# Fitting a nanobody to arsenate reductase

The target is an arsenate reductase from Flavobacteriaceae: MRKVYYLSSCDTCKRILNDLQLPTDFELQDIKKIPISETDLDFLKSKVGNYEVLCNKRSQLYKSRNLKAQNLTENEYKQLILEHYTFLARPVIVVDEQVFVGNATKTIQVVKQYLGNV

The starting binder is a 122-residue nanobody: QVQLVESGGGSVQAGGSLRLSCAASGSISGILIMGWYRQAPGKQRELVAAITSSGTTIYADFVKGRFTISRDNAKNTVYLQMNSLKPEDTAVYYCKALQGSRSAYNDYEDYWGQGTQVTVSS

This is the structural model for those sequences.
Amino acid sequence: MRKVYYLSSCDTCKRILNDLQLPTDFELQDIKKIPISETDLDFLKSKVGNYEVLCNKRSQLYKSRNLKAQNLTENEYKQLILEHYTFLARPVIVVDEQVFVGNATKTIQVVKQYLGNV
Amino acid sequence: QVQLVESGGGSVQAGGSLRLSCAASGSISGILIMGWYRQAPGKQRELVAAITSSGTTIYADFVKGRFTISRDNAKNTVYLQMNSLKPEDTAVYYCKALQGSRSAYNDYEDYWGQGTQVTVSS
């Protein structure tokens, strides 16, 4: 599977997608228009090891609910991400069996290398 | 920690062939990319070839068609078959491994071998 979960209203996501120059066989999913399904989220978790890695802790909802002070369980992270698209870390880039999460410069550089773009 | 040991370097006449090997040991889980870089004196280290954990191969433009990268997963070893060698290929060849961690996303580490000399005589 070759797929990107992104947010079209996020300037950082748009810049990253433009920089990556992804092959045309990638499916692009705007998570505001089509929220991530439970099936897709469980697949991502199986590859990255836990739901917490997939959670956007910088969202306004995460801050306004004071979630940093809470000891969230894995199931609670899962339910947050399914509840609202802003709780999913973005972008999430799937290259076959590998999943890359977030917008860190090093992560995007690794994605470029993994795709064969030296 | 990952340890990388290169072998197979040496001297060869132009037009000849060499096969480099890089064996990985230690905590090798999570290696995403292994490959070869080279550095001639006074020049920057440059990519030669790499192979991903999914088997995708990457070649620098200057070596395409002459070199072949391959991987033996049972031995955790990556090979570079270098054919039709030119004097311009003279350099120290370094193995590199890029390792990712699931416990801390965006935690990537580069590991380098000691290098092996390749000398191509005209």

The site centres on the target's C-terminal helix, from Lys106 to Tyr114, with the tail beyond it, the neighbouring strand from Gln98 to Val101, and a patch around Val53. The nanobody's CDR1 and CDR2 loops gather around target Tyr114, while CDR3 lies along the helix and reaches target Val53. Residues are numbered sequentially along each chain, not by an antibody scheme.

All structures and binding outcomes here come from a model, not from measurement. Each step edits the template, meaning the best design so far, and is compared with it.

## Around target Tyr114 and along the helix

The first step changes binder Ser53 to Asp and Leu98 to Ile. For this variant, predicted affinity improves, and it becomes the template. Ser53 hydrogen-bonded only to target Tyr114. Asp53 keeps that bond, packs against the ring and adds a bond to target Gln98, plausibly because a carboxylate can accept from two donors at once. Ile98 only grazes target Val110, where leucine packed against it.

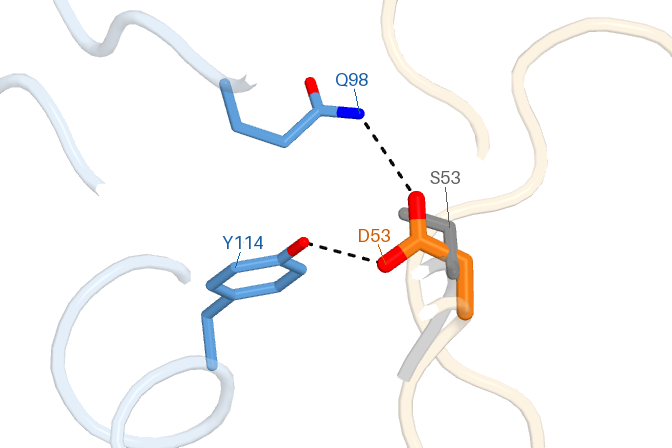
Ser53 to Asp beside target Gln98 and Tyr114, with the old side chain gray, the new one orange and target residues blue. Here and below, any dashes link polar atoms that lie close in one sampled model; the discussion ignores those that don't recur across predictions.

Binder Ile33 to Val with Asp53 to Ser is predicted to be strongly affinity-reducing. The shorter valine still touches target Tyr114 but no longer reaches Gln113, and serine gives up the bond to target Gln98. Thinning both sets of contacts probably leaves this end of the helix poorly held.

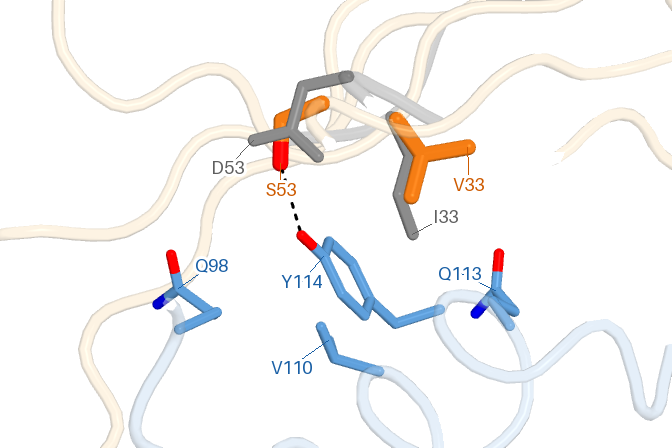
Ile33 to Val and Asp53 to Ser, near target Gln98, Gln113 and Tyr114.

For binder Ser54 to Asn and Asp110 to Ser, the computed change in binding is a decrease. Asn54 gains a hydrogen bond to target Asp96 and packs on target Tyr114, which serine only brushed. Ser110, however, loses the salt bridge to target Lys106. That charge pair may be worth more than the new contacts.

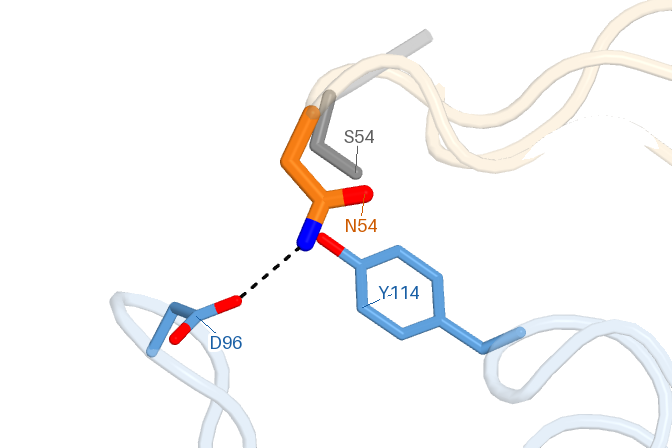
Ser54 to Asn, with target Asp96 and Tyr114.

Against the template, binder Thr56 to His with Tyr108 to Gln is predicted to lose heavily. Tyr108 lay across target Phe100, Lys106, Thr107 and Val110. Glutamine hydrogen-bonds to Thr107 but covers only that residue and Val110, and the nanobody shifts position. His56 loses threonine's faint contacts. The missing broad ring is the likelier cause.

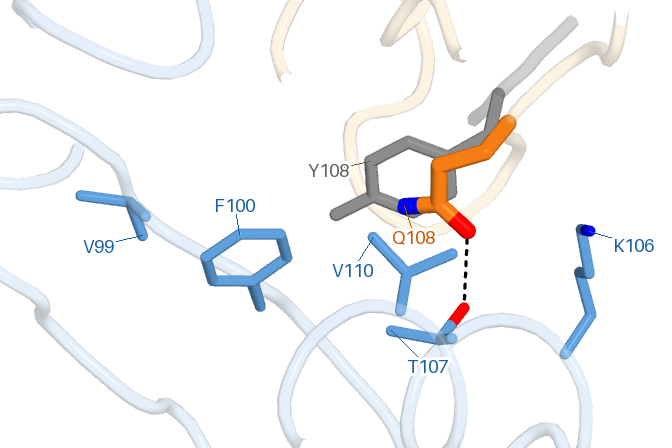
Tyr108 to Gln, facing target Phe100, Lys106, Thr107 and Val110.

With the template as the baseline, binder Thr52 to Val and Ile98 to Leu leave predicted affinity about level, and neither is kept. Valine packs on target Tyr114 just as the similarly shaped threonine did, and Leu98 restores packing on target Val110. Position 98 seems to accept either isomer, hinting that Asp53 drove the first gain.

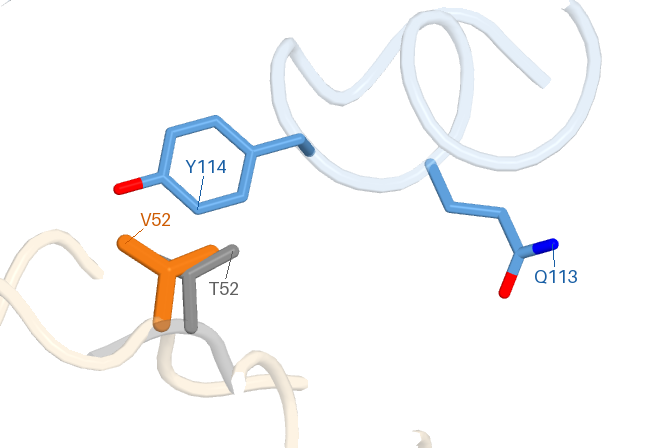
Thr52 to Val, beside target Gln113 and Tyr114.

## The CDR3 tip and the target's tail

For the variant with binder Arg102 to Asp and Ser103 to Leu, predicted affinity declines sharply. Arg102 had hydrogen-bonded to the backbone of target Lys47, while Ser103 had no lasting contact. The model cannot place this variant with confidence, so there are no new contacts to interpret. The added acid or the bulky leucine might disturb the loop.

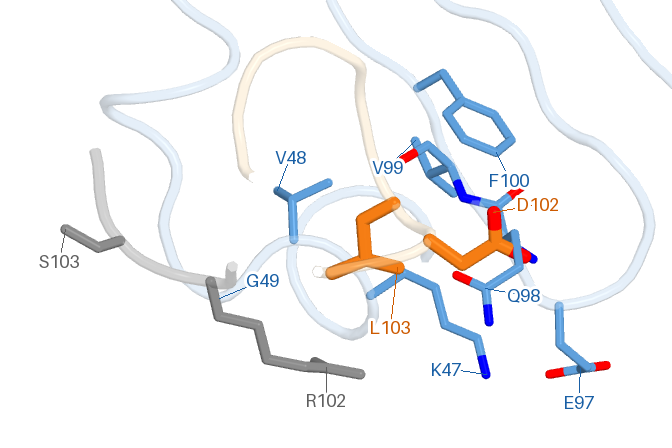
Arg102 to Asp and Ser103 to Leu, laid onto the template's pose near target Lys47, Val48 and Glu97.

Binder Thr52 to Asn with Ile58 to Arg is modelled as affinity-enhancing, and both edits enter the template. Asn52 keeps the packing on target Tyr114 and adds a hydrogen bond to its backbone. Ile58 only packed on target Gln113 and Gly116, whereas Arg58 bonds to the backbone of target Lys112 and Leu115 and lies along Gly116 and Asn117. Binder Tyr59 also gains a backbone bond to Asn117. Helix ends expose carbonyls, which probably suits these new donors.

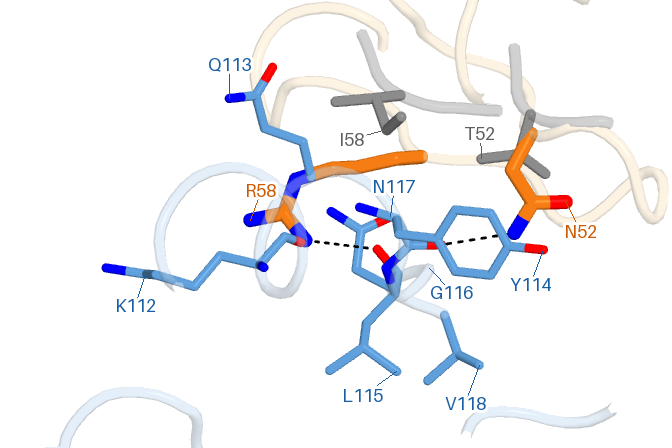
Thr52 to Asn and Ile58 to Arg, along target Lys112 to Val118.

## Rings and polar contacts on the helix and strand

With binder Leu32 to Phe and Tyr108 to Phe, the expected change in binding is a decrease. Phe32 trades contact with target Gln98 for Phe100 and Val110, while keeping Tyr114. Phe108 retains tyrosine's packing and also touches target Phe100. The contacts do not explain the loss, which could come from either edit.

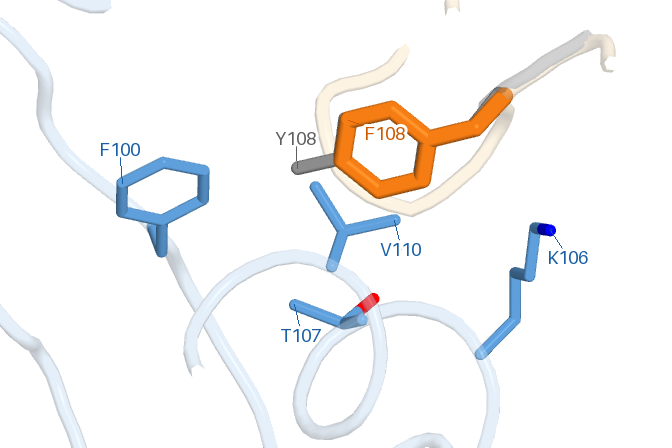
Tyr108 to Phe, among target Phe100, Lys106, Thr107 and Val110.

Compared with the template, binder Asn52 to Ser and Asp53 to Ser likely lose on predicted binding. Ser52 drops the bond to the backbone of target Tyr114, and Ser53 drops the one to target Gln98. Binder Arg58 and Tyr59 each lose a bond too, suggesting that the small side chains loosen CDR2 as a whole.

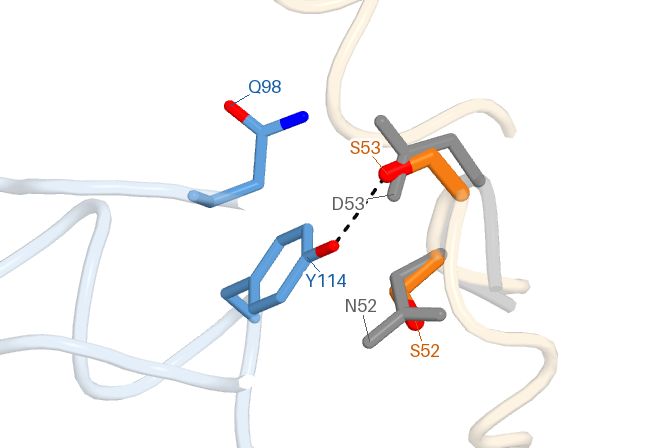
Asn52 to Ser and Asp53 to Ser, with target Gln98 and Tyr114.

Binder Thr56 to Gln and Asn106 to Arg keep computed affinity near baseline, so the template stands. Gln56 reaches target Arg2 with a new hydrogen bond. Arg106 gives up asparagine's hold on target Val101 to pack on target Val48 and Val53 and bond to the Val99 backbone. Binder Tyr105 meanwhile loses its Val48 contact and Val99 bond, so arginine seems largely to take over a neighbour's job.

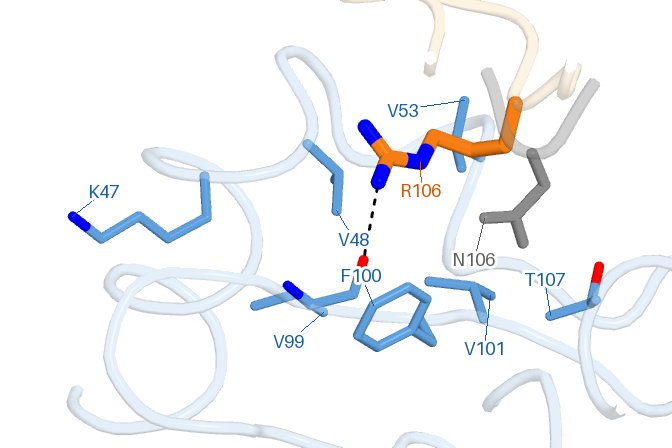
Asn106 to Arg, near target Val48, Val53, Val99 and Val101.

For the variant carrying binder Ile33 to Gln and Asp53 to Val, modelled affinity declines. Gln33 bonds to the backbone of target Gln113 but leaves Tyr114. The binder's new Val53 still packs on that ring, yet cannot form either of aspartate's hydrogen bonds. Packing alone appears to be a poor substitute here.

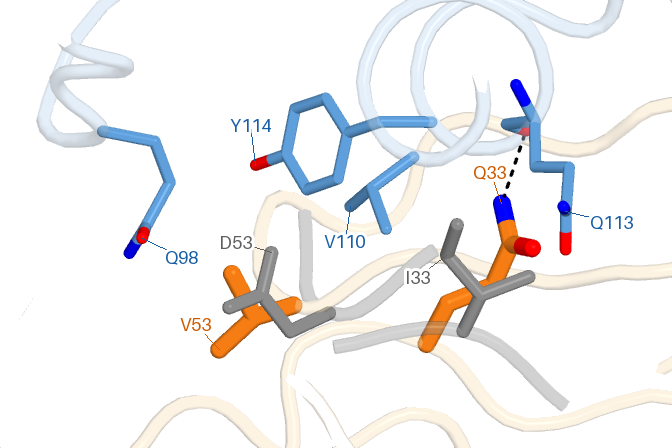
Ile33 to Gln and Asp53 to Val, around target Gln98, Gln113 and Tyr114.

Binder Asp53 to Tyr with Tyr105 to His is predicted to reduce affinity. Despite its size, Tyr53 hardly meets target Tyr114 and makes neither hydrogen bond. His105 keeps target Val53 and Val101 but loses Val48 and the bond to the Val99 backbone. A smaller, more polar ring probably suits this cluster of valines less well.

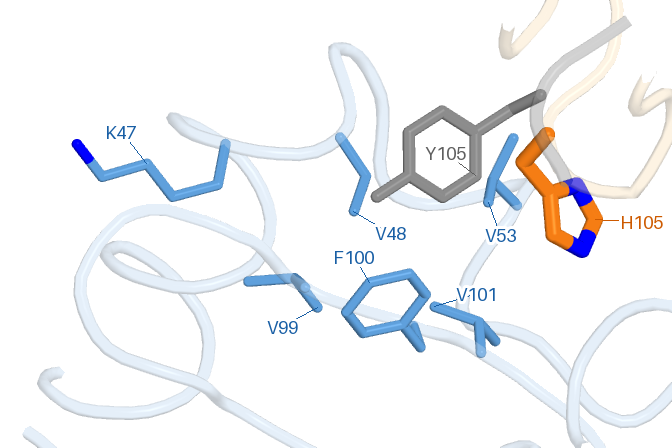
Tyr105 to His, beside target Val48, Val53, Val99 and Val101.

For binder Tyr59 to Ile and Tyr108 to Asp, the predicted change is a large decrease in binding. Ile59 loses the backbone bond to target Asn117. Asp108 touches only target Val110 and forms no salt bridge with nearby Lys106. The nanobody shifts again, and binder Tyr105 comes off target Val48 and Val53. As with glutamine, removing the ring at 108 may unseat CDR3.

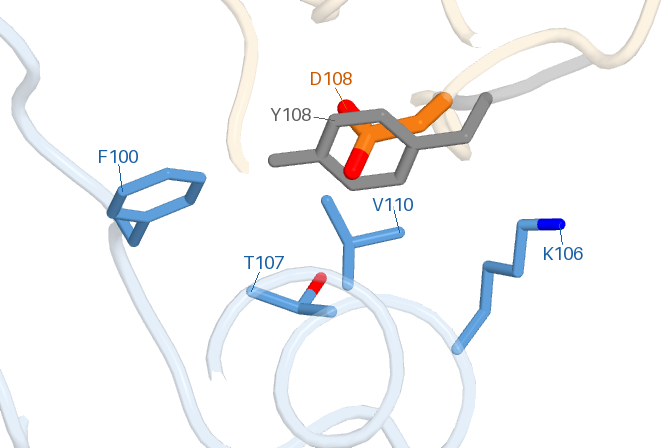
Tyr108 to Asp, with target Phe100, Lys106, Thr107 and Val110.

## The strand edge and its CDR2 neighbours

Against the template, binder Gly100 to Arg with Arg102 to Ala is expected to win on binding, and both are carried forward. Gly100 made no steady contact, but Arg100 hydrogen-bonds to target Gln98 and the Val99 backbone. Position 102 is now out of contact with either side chain, and binder Tyr105 and Asn106 let go of target Val101. The arginine at 100 probably helps by reaching acceptors along the strand, though it is not tested alone.

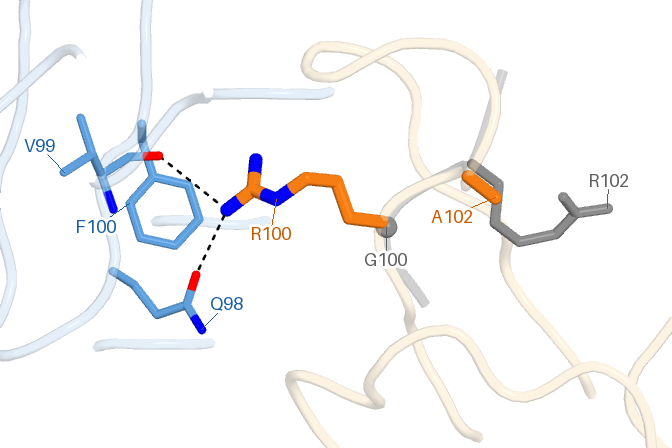
Gly100 to Arg and Arg102 to Ala, next to target Gln98, Val99 and Phe100.

With this template as the baseline, binder Arg100 to Leu and Tyr105 to Phe lower predicted affinity. Leucine makes no lasting contact. Phe105 still packs among the target's valines but, lacking a hydroxyl, loses the bond to the Val99 backbone. Both edits remove donors that the strand edge appears to favor.

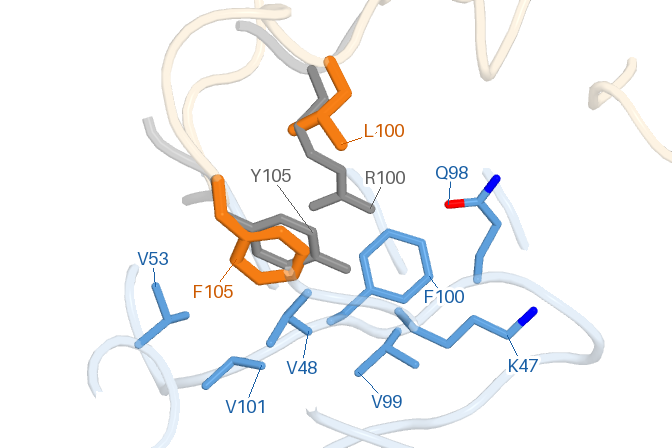
Arg100 to Leu and Tyr105 to Phe, near target Val48, Val53, Gln98 and Val99.

For the variant with binder Asp53 to Ser and Arg100 to Lys, computed affinity falls. Serine again bonds only to target Tyr114, and lysine merely skims target Gln98, so that glutamine loses both partners. Lysine keeps the positive charge, which suggests that arginine's reach and forked hydrogen bonding count for more than charge alone.

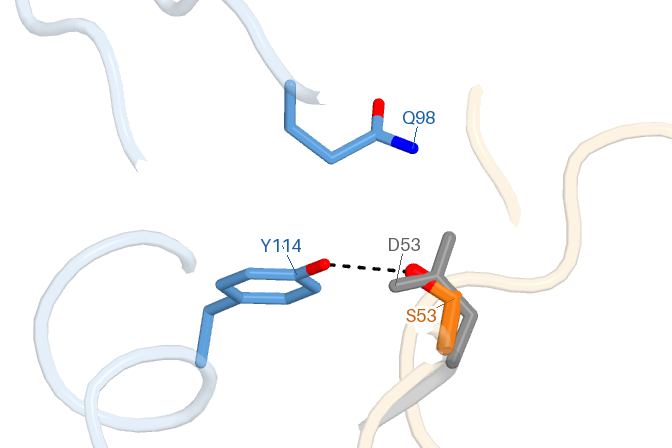
Asp53 to Ser, with target Gln98 and Tyr114.

Binder Arg58 to Ile with Arg100 to Thr is modelled as affinity-reducing. Isoleucine keeps the packing on target Gly116, Asn117 and Val118 but loses the bond that arginine, in this template, makes to the Asn117 backbone. Threonine does not hold the strand. Binder Lys96 also ends up near target Lys106, a potentially repulsive pairing.

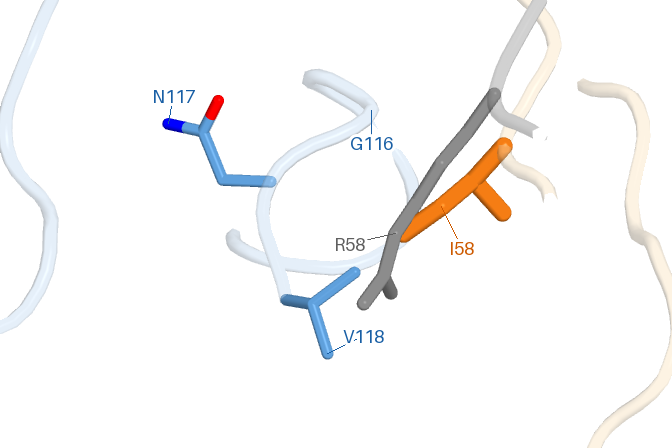
Arg58 to Ile, along target Gly116, Asn117 and Val118.

## What this target wants

The best design carries Thr52 to Asn, Ser53 to Asp, Ile58 to Arg, Leu98 to Ile, Gly100 to Arg and Arg102 to Ala. It is predicted to bind far better than the start, with a confidently modelled interface.

Its sequence is: QVQLVESGGGSVQAGGSLRLSCAASGSISGILIMGWYRQAPGKQRELVAAINDSGTTRYADFVKGRFTISRDNAKNTVYLQMNSLKPEDTAVYYCKAIQRSASAYNDYEDYWGQGTQVTVSS

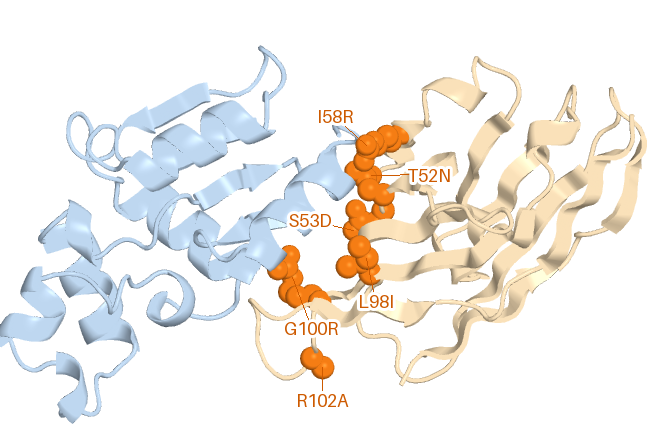
The final complex, with the target pale blue, the binder pale orange and side chains that differ from the start as orange spheres.

Because edits came in pairs, preferences at single positions are inferences. The predictions favor enclosing target Tyr114 with aliphatic binder residues at 32 and 33, a backbone-bonding Asn52, and Asp53 bridging to target Gln98. They favor arginine at binder 58 for the tail's backbone and at 100 for the strand edge. Binder Tyr108 covers the helix, Tyr105 combines valine packing with a backbone bond, and Asp110 pairs with target Lys106. Binder 98 appears to take leucine or isoleucine.

The predictions disfavor replacing binder Asp53 or Arg100, or giving up the salt bridge. The steepest modelled losses accompany removing the ring at binder 108, shortening Ile33 while losing Asp53, and placing Asp102 and Leu103 together in CDR3. New contacts appear to help most when the existing anchors stay in place.